# A minibinder on the surface of Enterococcus flavodoxin

The surface this binder covers combines a helix rich in glutamate with neighbouring loops and strands that present aromatic, methionine and polar side chains. It belongs to flavodoxin from Enterococcus, and the binder is a small helical protein of 64 residues. Nothing here is measured at the bench: all structures and effects on binding are computed predictions.

Target sequence: MPLNDTQYGRGAASDGADTNEEEATRILTADSKSIIIYFSRSGNTENLARMIHNENQADVLELAVENPYPADYEEAVERANEERENQDYPEISTEIPDFGQYDRIYLGYQTWSMTLSHPITSFLMDHGEEFNGKTIYPFSTNAGYGEGDTLERIGELAPGATIAESFEIQDEDLLANQDQVIAWVADSES

Starting binder sequence: SEEKKKATVKKLRKVIKSMGDPYKSVSDKTLEEMYDAAKSNGINIDDYTEEEYEELLRAYFKVN

The two are predicted to dock like this:
């Protein structure tokens, strides 16, 4: 899968507006033991997911929310703040497949307010028990404050899963550090 | 200390008010949670400048 050479959002060449017009990625095969499940707003997490897929050929399920975040950045921030304050996370519109085929779950998100981004929180609230007996490989992009409490939250919302070593990186550092992603995927597949 | 936390949250409230919408509507409870999250990560924000508080607030509420 091709990588984008520019990122939208904080520090991007754009005003931070979400300009993605592509349909959510869905690559499901009969034989893969690994699946990449992610949400992406500004495209940084999507590039990380594509780097993983290019290395291990895992299935890919991009999550979509029923009501997309506003394209305007300040409006997106306002909505995320209201969701957080009210603990009222967005409904996922994506058709969820049977996860029984998979042993390894690459779970991709952002760190919003030093915790899980809201679409992944919602997804795990709805489907986290479907990962019982499976291994979750968390991967995330952030604004420079690291993972926050995301691993603890994943463990709470998917209590029957094993949480493997995570990969985290700042948005701006991702494209220059693809070798770190490749090494992490090689270790996770060994 | 609780006294330092309260003083820092007051400084954060002052800065976030000047940042306007969508930041100024954030509750004091959320600012307290941000303080606690920073402390849990080994970050002491008690003596930040107003500019450093604004940078922190923008990063904390970033929607990437």
């Amino acid at each position: 899968m091709p990588l984008n050479d520019t990122q939208y959002g904080r520090g991007a060449a754009s005003d931070g507006a979400d300009t993605n017009e592509e349909e959510a990625t869905r690559i499901l095969t009969a034989d893969s033991k690994s699946i990449i499940i992610y949400f992406s707003r500004s495209g940084n997490t999507e590039n990380l997911a594509r780097m993983i897929h290019n290395e291990n050929q895992a299935d890919v399920l991009e999550l979509a929310v029923e009501n997309p975040y506003p394209a305007d950045y300040e409006e997106a921030v306002e909505r995320a703040n209201e969701e957080r304050e009210n603990q009222d996370y967005p409904e996922i519109s994506t058709e969820i497949p049977d996860f029984g085929q998979y042993d390894r779950i690459y779970l991709g998100y952002q760190t919003w307010s030093m915790t899980l981004s809201h679409p992944i929180t919602s997804f795990l609230m709805d489907h986290g028990e479907e990962f019982n007996g499976k291994t979750i490989y968390p991967f995330s992009t952030n604004a420079g404050y690291g993972e926050g409490d995301t691993l603890e939250r994943i463990g709470e919302l998917a209590p029957g899963a094993t949480i493997a070593e995570s990969f985290e990186i700042q948005d701006e550092d991702l494209l220059a550090n693809q070798d770190q992603v490749i090494a992490w995927v090689a270790d996770s597949e060994s | 200390s609780e006294e330092k936390k309260k003083a820092t949250v007051k400084k954060l409230r002052k800065v976030i008010k000047s940042m306007g919408d969508p930041y100024k509507s954030v509750s004091d409870k959320t600012l307290e949670e941000m303080y606690d999250a920073a402390k849990s990560n080994g970050i002491n924000i008690d003596d930040y400048t107003e500019e450093e508080y604004e940078e922190l607030l923008r990063a904390y509420f970033k929607v990437n």

Each mutant is made from the current lead, the best design so far, and compared with it. The starting binder is the first lead.

## The binder's tail, helix 2 and the loop before it

Is binding to the target preserved, improved, or reduced following N64->A?

Result: Greatly reduced, by prediction. N64, the binder's last residue, rests against target Q110 and D171 and hydrogen bonds to target W112 and D171. With alanine there, the binder cannot be placed reliably on the target. The lost polar side chain may be an anchor, though there are no dependable new contacts to compare.

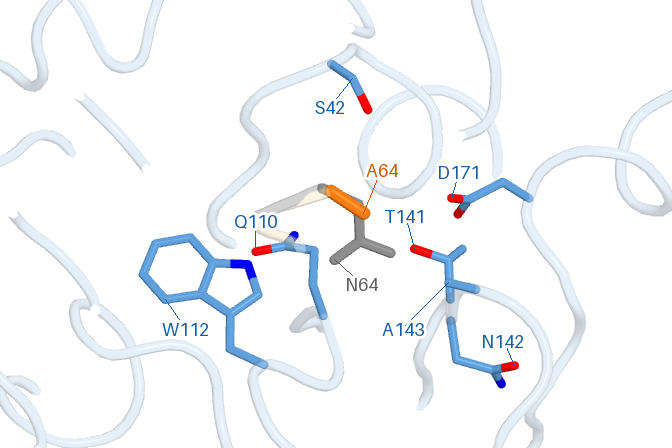
N64->A, with the old side chain in gray, the new one in orange and target residues, including Q110, W112 and D171, in blue. These views use one predicted model apiece and draw its polar contacts as dashes; some don't hold up in repeat predictions, and the text doesn't count them.

What's the likely effect of E33->Y?

Result: A predicted loss in binding. E33, on binder helix 2, has no consistent partner in the starting design, while the tyrosine hydrogen bonds to target D149. The contacts do not explain the decline.

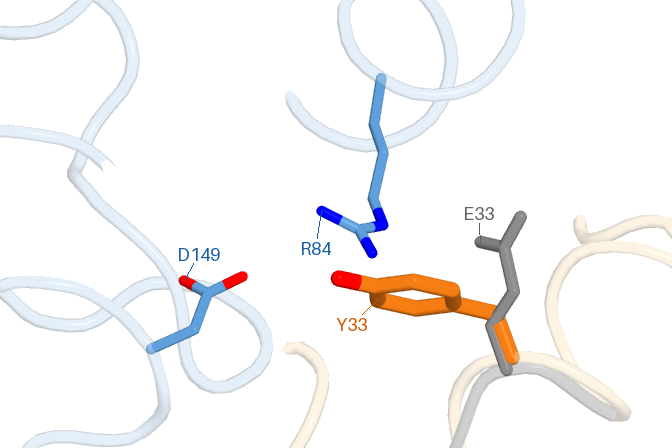
E33->Y with target R84 and D149.

If S27->A were made, would you call the mutant a stronger or weaker binder?

Result: Much weaker, as modelled. In the binder's loop, S27 hydrogen bonds to target E85 through both backbone and side chain. Alanine has no hydroxyl to offer the carboxylate and only grazes it. Binder V63 gains contact with target R41 and A76, but that apparently cannot replace the bonds to E85.

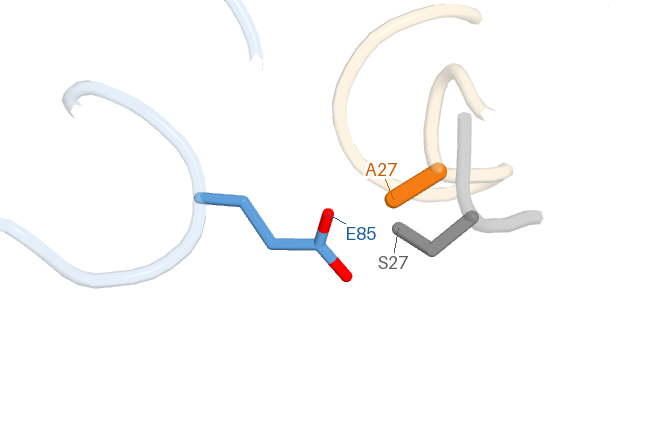
S27->A with target E85.

What verdict would you give A38->F for binding the target?

Result: Favourable; predicted binding goes up. On binder helix 2, alanine scarcely reaches target M114, whereas phenylalanine lies against both M114 and Y145. The ring probably covers this hydrophobic patch more fully, even though binder I43 loses its contact with target Y145. This mutant becomes the current lead.

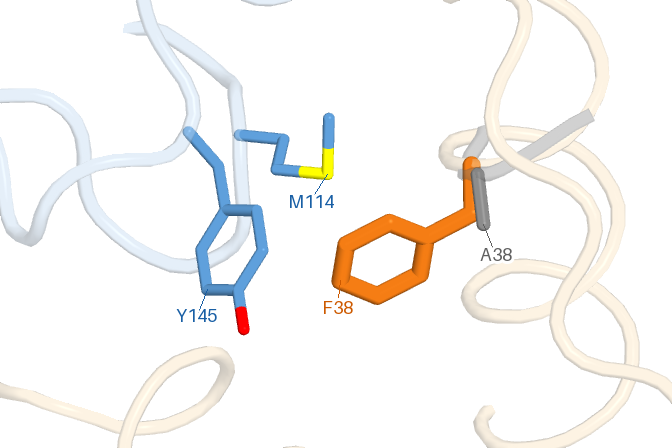
A38->F with target M114 and Y145.

## Binder loops near the target's acidic residues

After D21->E, does the binder bind the target more or less avidly?

Result: Apparently neither; computed binding looks unchanged. Either side chain at this binder loop position only brushes target E74. The change adds length but keeps the negative charge, and although binder I43 regains contact with target Y145, the lead keeps D21.

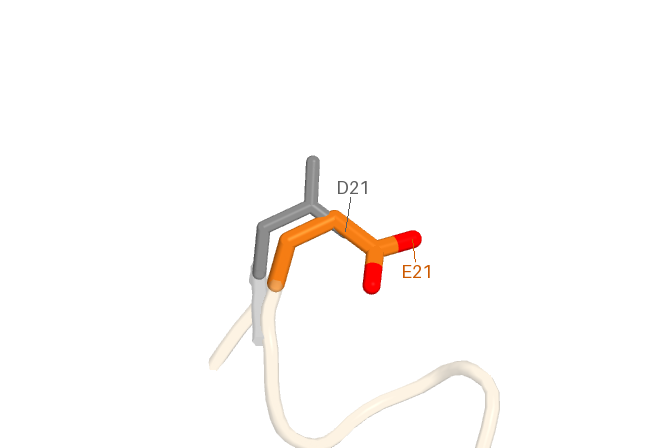
D21->E, with no target residue near enough to draw.

Is N64->D likely to strengthen binding?

Result: No, it is predicted to be about neutral. In the current lead, the binder's N64 side chain hydrogen bonds to target D171 and the backbone of target T141. Aspartate bonds to target S42, N44 and T141, keeping the contact with Q110 and its own backbone bond to W112. It also puts a negative charge beside target D171, which may cancel the gains. N64 stays.

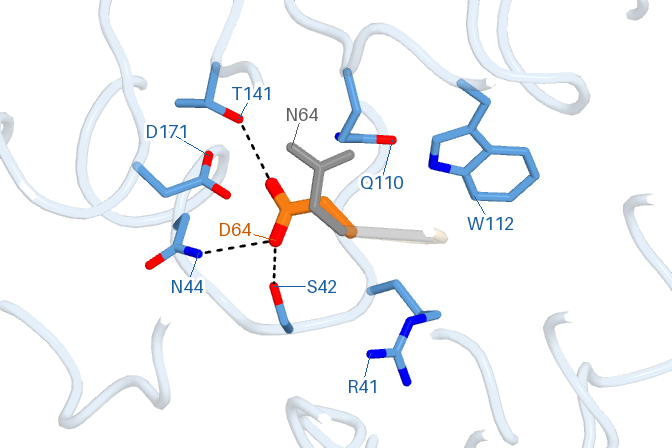
N64->D with target residues including S42, N44, T141 and D171.

Is binding preserved, improved, or reduced following D21->K?

Result: Improved, in the prediction. Where aspartate hardly meets target E74, lysine settles against target E78. Binder P22 gains a backbone hydrogen bond to target N81, and binder T30 and I43 gain contact with target R84 and Y145 respectively. Replacing a negative charge plausibly lets the loop sit more comfortably on the acidic helix. K21 joins F38 in the current lead.

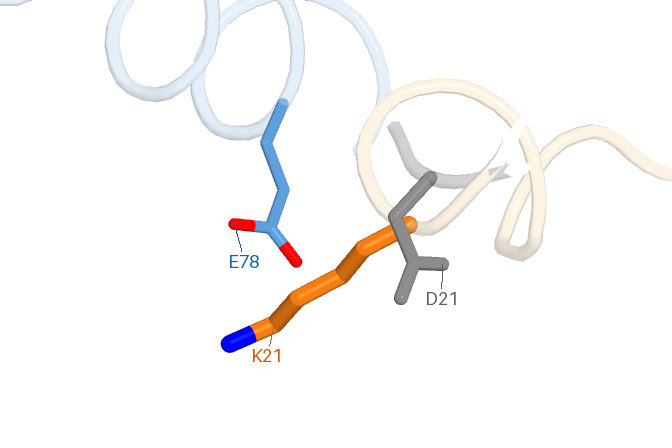
D21->K with target E78.

## Along binder helix 2 and the loop after it

What's the likely effect of N41->R?

Result: No real change in predicted binding. Asparagine and arginine at this helix 2 position both lean on target M114. Elsewhere, binder T30 and Y60 lose their contacts with target R84, and binder I43 parts from target Y145, at no evident net cost. The change is not kept.

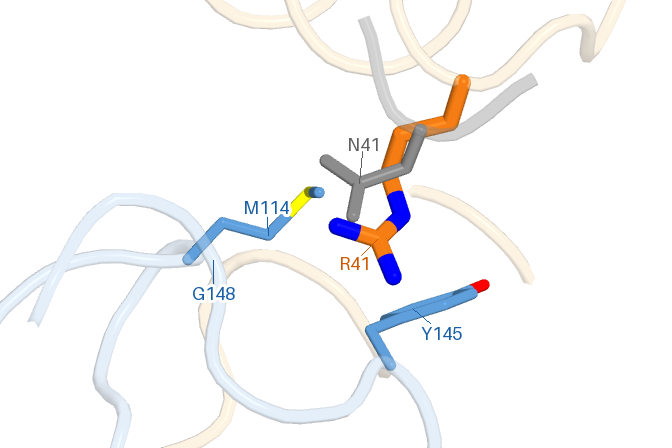
Binder N41->R with target M114, Y145 and G148.

If I43->L were made, would the binder be stronger or weaker?

Result: Neither; modelled binding is comparable to before. The binder's loop isoleucine sits against target Y145, while leucine only skims it. That contact seems dispensable, perhaps because binder F38 also covers the tyrosine. The lead retains I43.

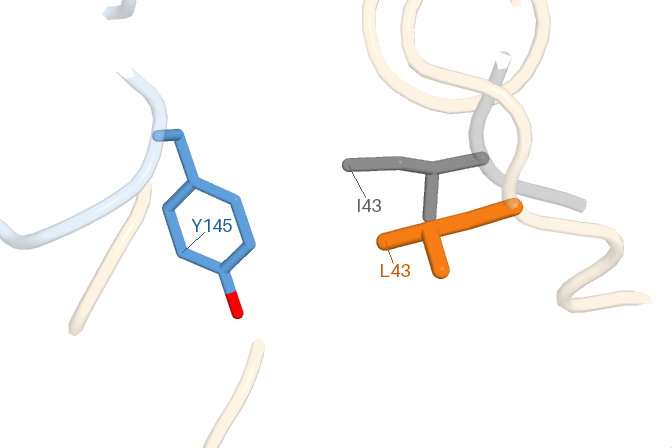
I43->L with target Y145.

What verdict would you give T30->W?

Result: Strongly unfavourable; computed binding drops sharply. On binder helix 2, T30 touches target R84 and hydrogen bonds to target E85. Tryptophan spreads over target N81, R84 and E85 but gives up that bond. Binder Y23 and V26 also lose contact with target V77 and N81 respectively, suggesting that the bulky ring displaces the neighbouring loop.

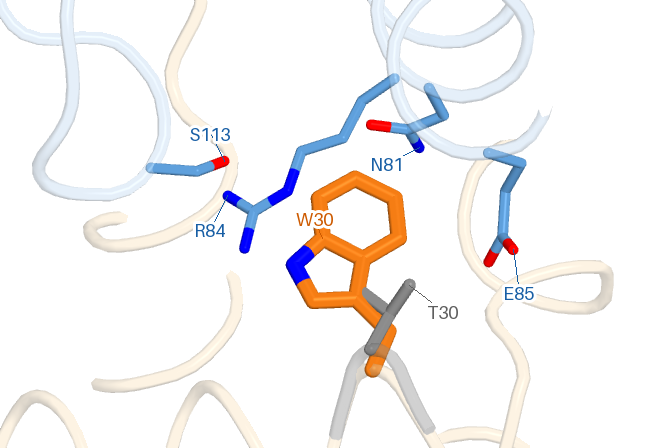
T30->W with target N81, R84, E85 and S113.

After M34->A, does the binder hold the target more or less avidly?

Result: More avidly, the prediction suggests. Neither methionine nor alanine at this helix 2 position makes lasting contact with the target, so the contacts leave the gain unexplained. A smaller side chain might help the binder's own helices settle, but that is conjecture. The current lead now carries A34 along with K21 and F38.

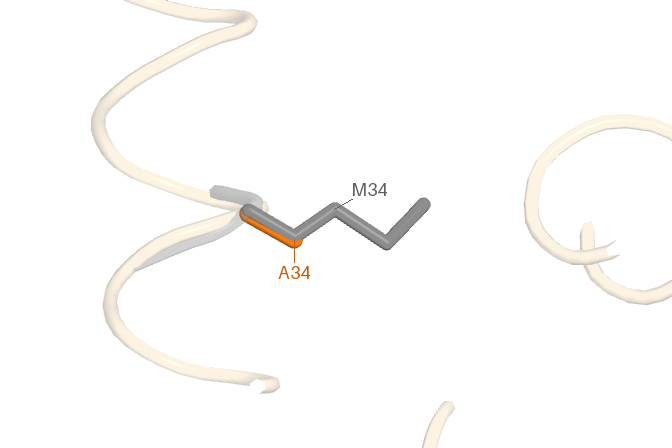
M34->A, with no target residue close enough to show.

## Binder helix 3 and the interface loops

Is A59->M likely to strengthen binding?

Result: No, the expected effect is neutral. A59, on binder helix 3, already meets target Y145. Methionine keeps that contact and extends to target R10 and A143, while binder N41 gains a hydrogen bond to the backbone of target Y145. The extra reach brings no clear benefit, and A59 stays.

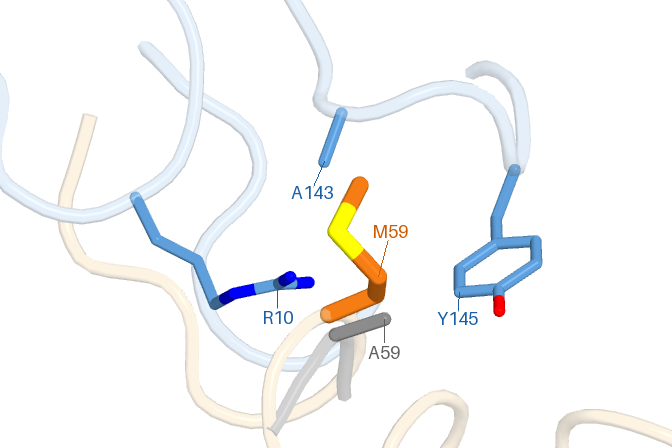
A59->M with target R10, A143 and Y145.

Is binding preserved, improved, or reduced following I43->E?

Result: Preserved, as computed. Glutamate gives up the isoleucine's contact with target Y145 and finds no stable partner, while binder N41 bonds to that tyrosine's backbone. Together with the leucine mutant, this suggests that binder position 43 contributes little. The lead is unchanged.

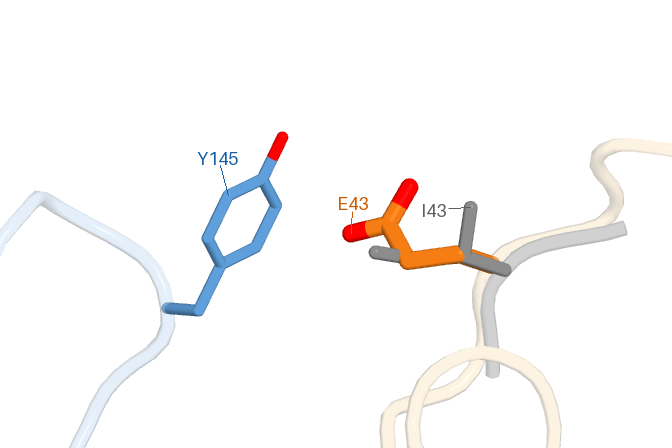
I43->E with target Y145.

What's the likely effect of K21->T?

Result: No real change is predicted. The binder's lysine lies along target E78, whereas the short, neutral threonine hardly reaches it. The earlier gain from lysine may therefore owe more to removing aspartate than to adding a positive charge. K21 remains in the lead.

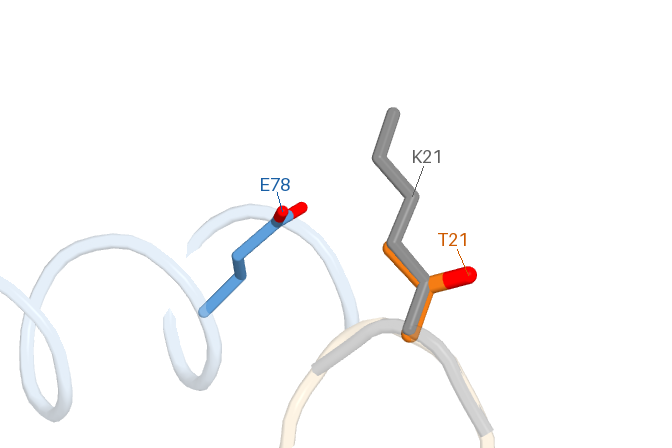
K21->T with target E78.

If V63->W were made, would you call the mutant stronger or weaker?

Result: Far weaker, by prediction. In the binder's tail, V63 nestles against target V77 and W112, and its backbone hydrogen bonds to target R41 and Y73. Tryptophan keeps those bonds and still meets W112, but trades V77 for target A80 and H118. Binder N64 loses its backbone bond to target W112 and forms one to target S42, while binder K62 gains contact with target R10. The ring is probably too large for the valine's site and shifts the tail.

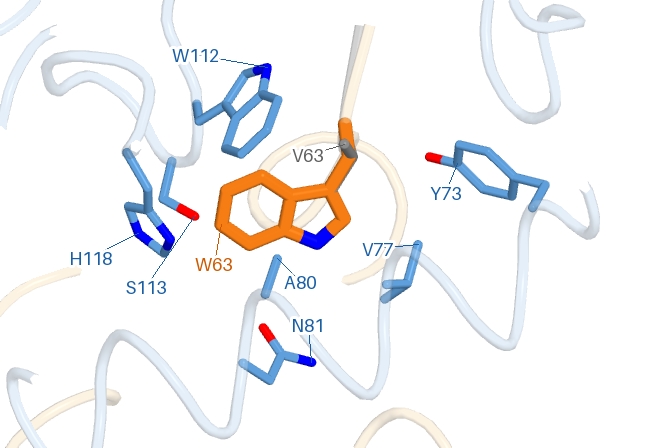
V63->W with target residues including V77, A80, W112 and H118.

What verdict would you give A59->R?

Result: Neutral; predicted binding is flat. Like alanine, arginine contacts target Y145, and it also lies against target A143 and hydrogen bonds to its backbone. Binder N41 gains a bond to the backbone of target Y145 as binder I43 loses touch with that residue. As with methionine, there seems to be room for a long side chain but little reward, and the change is not carried forward.

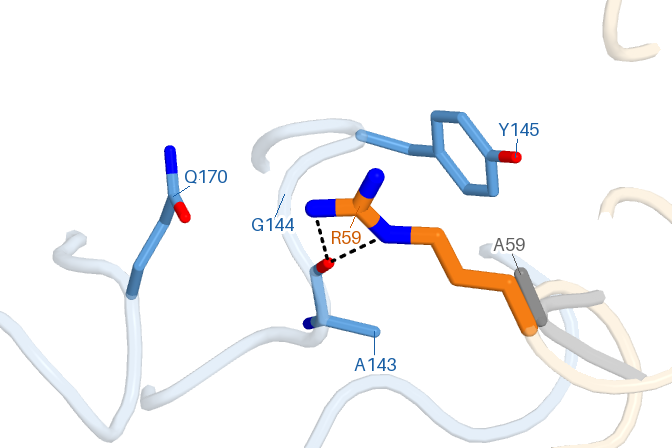
A59->R with target A143, G144, Y145 and Q170.

After K21->E, does the binder bind more or less avidly?

Result: Less avidly, as modelled. The lysine's contact with target E78 gives way to a glancing approach to target E74, and binder T30 and Y60 no longer rest against target R84. Repulsion from the acidic helix would fit every variant here, since aspartate and glutamate fare alike while lysine and threonine do better. The lead keeps K21.

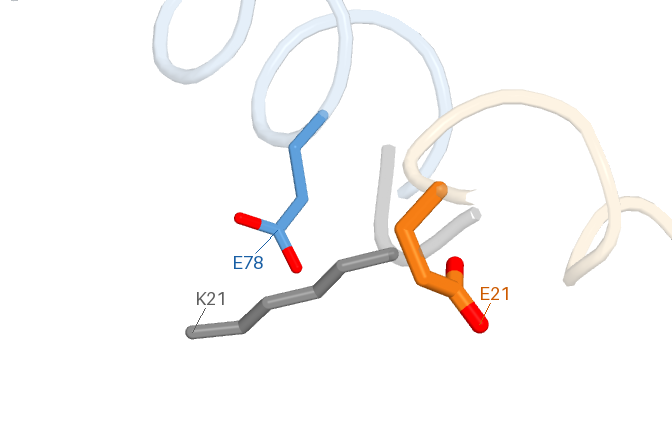
K21->E with target E78.

## The interface as a whole

The best design combines A38->F, D21->K and M34->A. It is predicted to bind far better than the starting binder, and its interface is modelled with confidence.

Final binder sequence: SEEKKKATVKKLRKVIKSMGKPYKSVSDKTLEEAYDAFKSNGINIDDYTEEEYEELLRAYFKVN

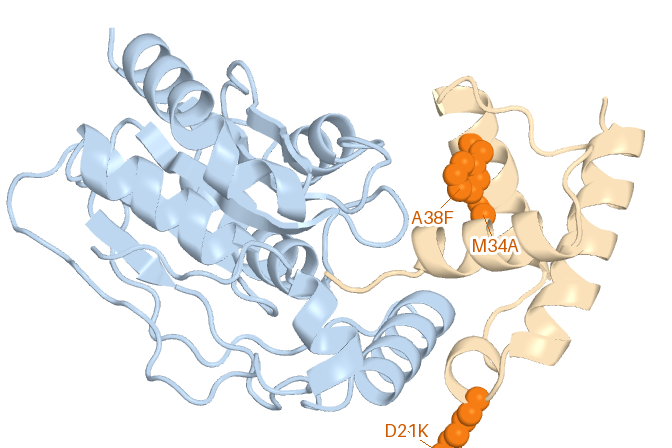
The final complex, with the target in pale blue, the binder in pale orange and the side chains that differ from the start as orange spheres.

Along the target's acidic helix, the predictions favour small hydroxyl side chains at binder positions 27 and 30, where serine and threonine hydrogen bond to target E85. Binder position 21, near target E74 and E78, does best with a positive or neutral residue. At position 33, glutamate is preferred to tyrosine, and in the final design it forms a salt bridge with target R84.

Over target M114 and Y145, the predictions favour an aromatic ring at binder position 38, with alanine preferred to methionine at nearby position 34. Binder Y60 engages target R84, S113 and M114, although no mutant tests its importance. In the binder's tail, they favour a compact hydrophobic residue at 63, against target V77 and W112, and a hydrogen-bonding asparagine or aspartate at 64. Binder positions 41, 43 and 59 tolerate the changes tried without clear gain.

The changes to avoid, by these predictions, are an acid at binder position 21, alanine in place of the polar side chains at 27 or 64, and tryptophan at 30 or 63, where reaching more of the target comes at the cost of contacts already in place.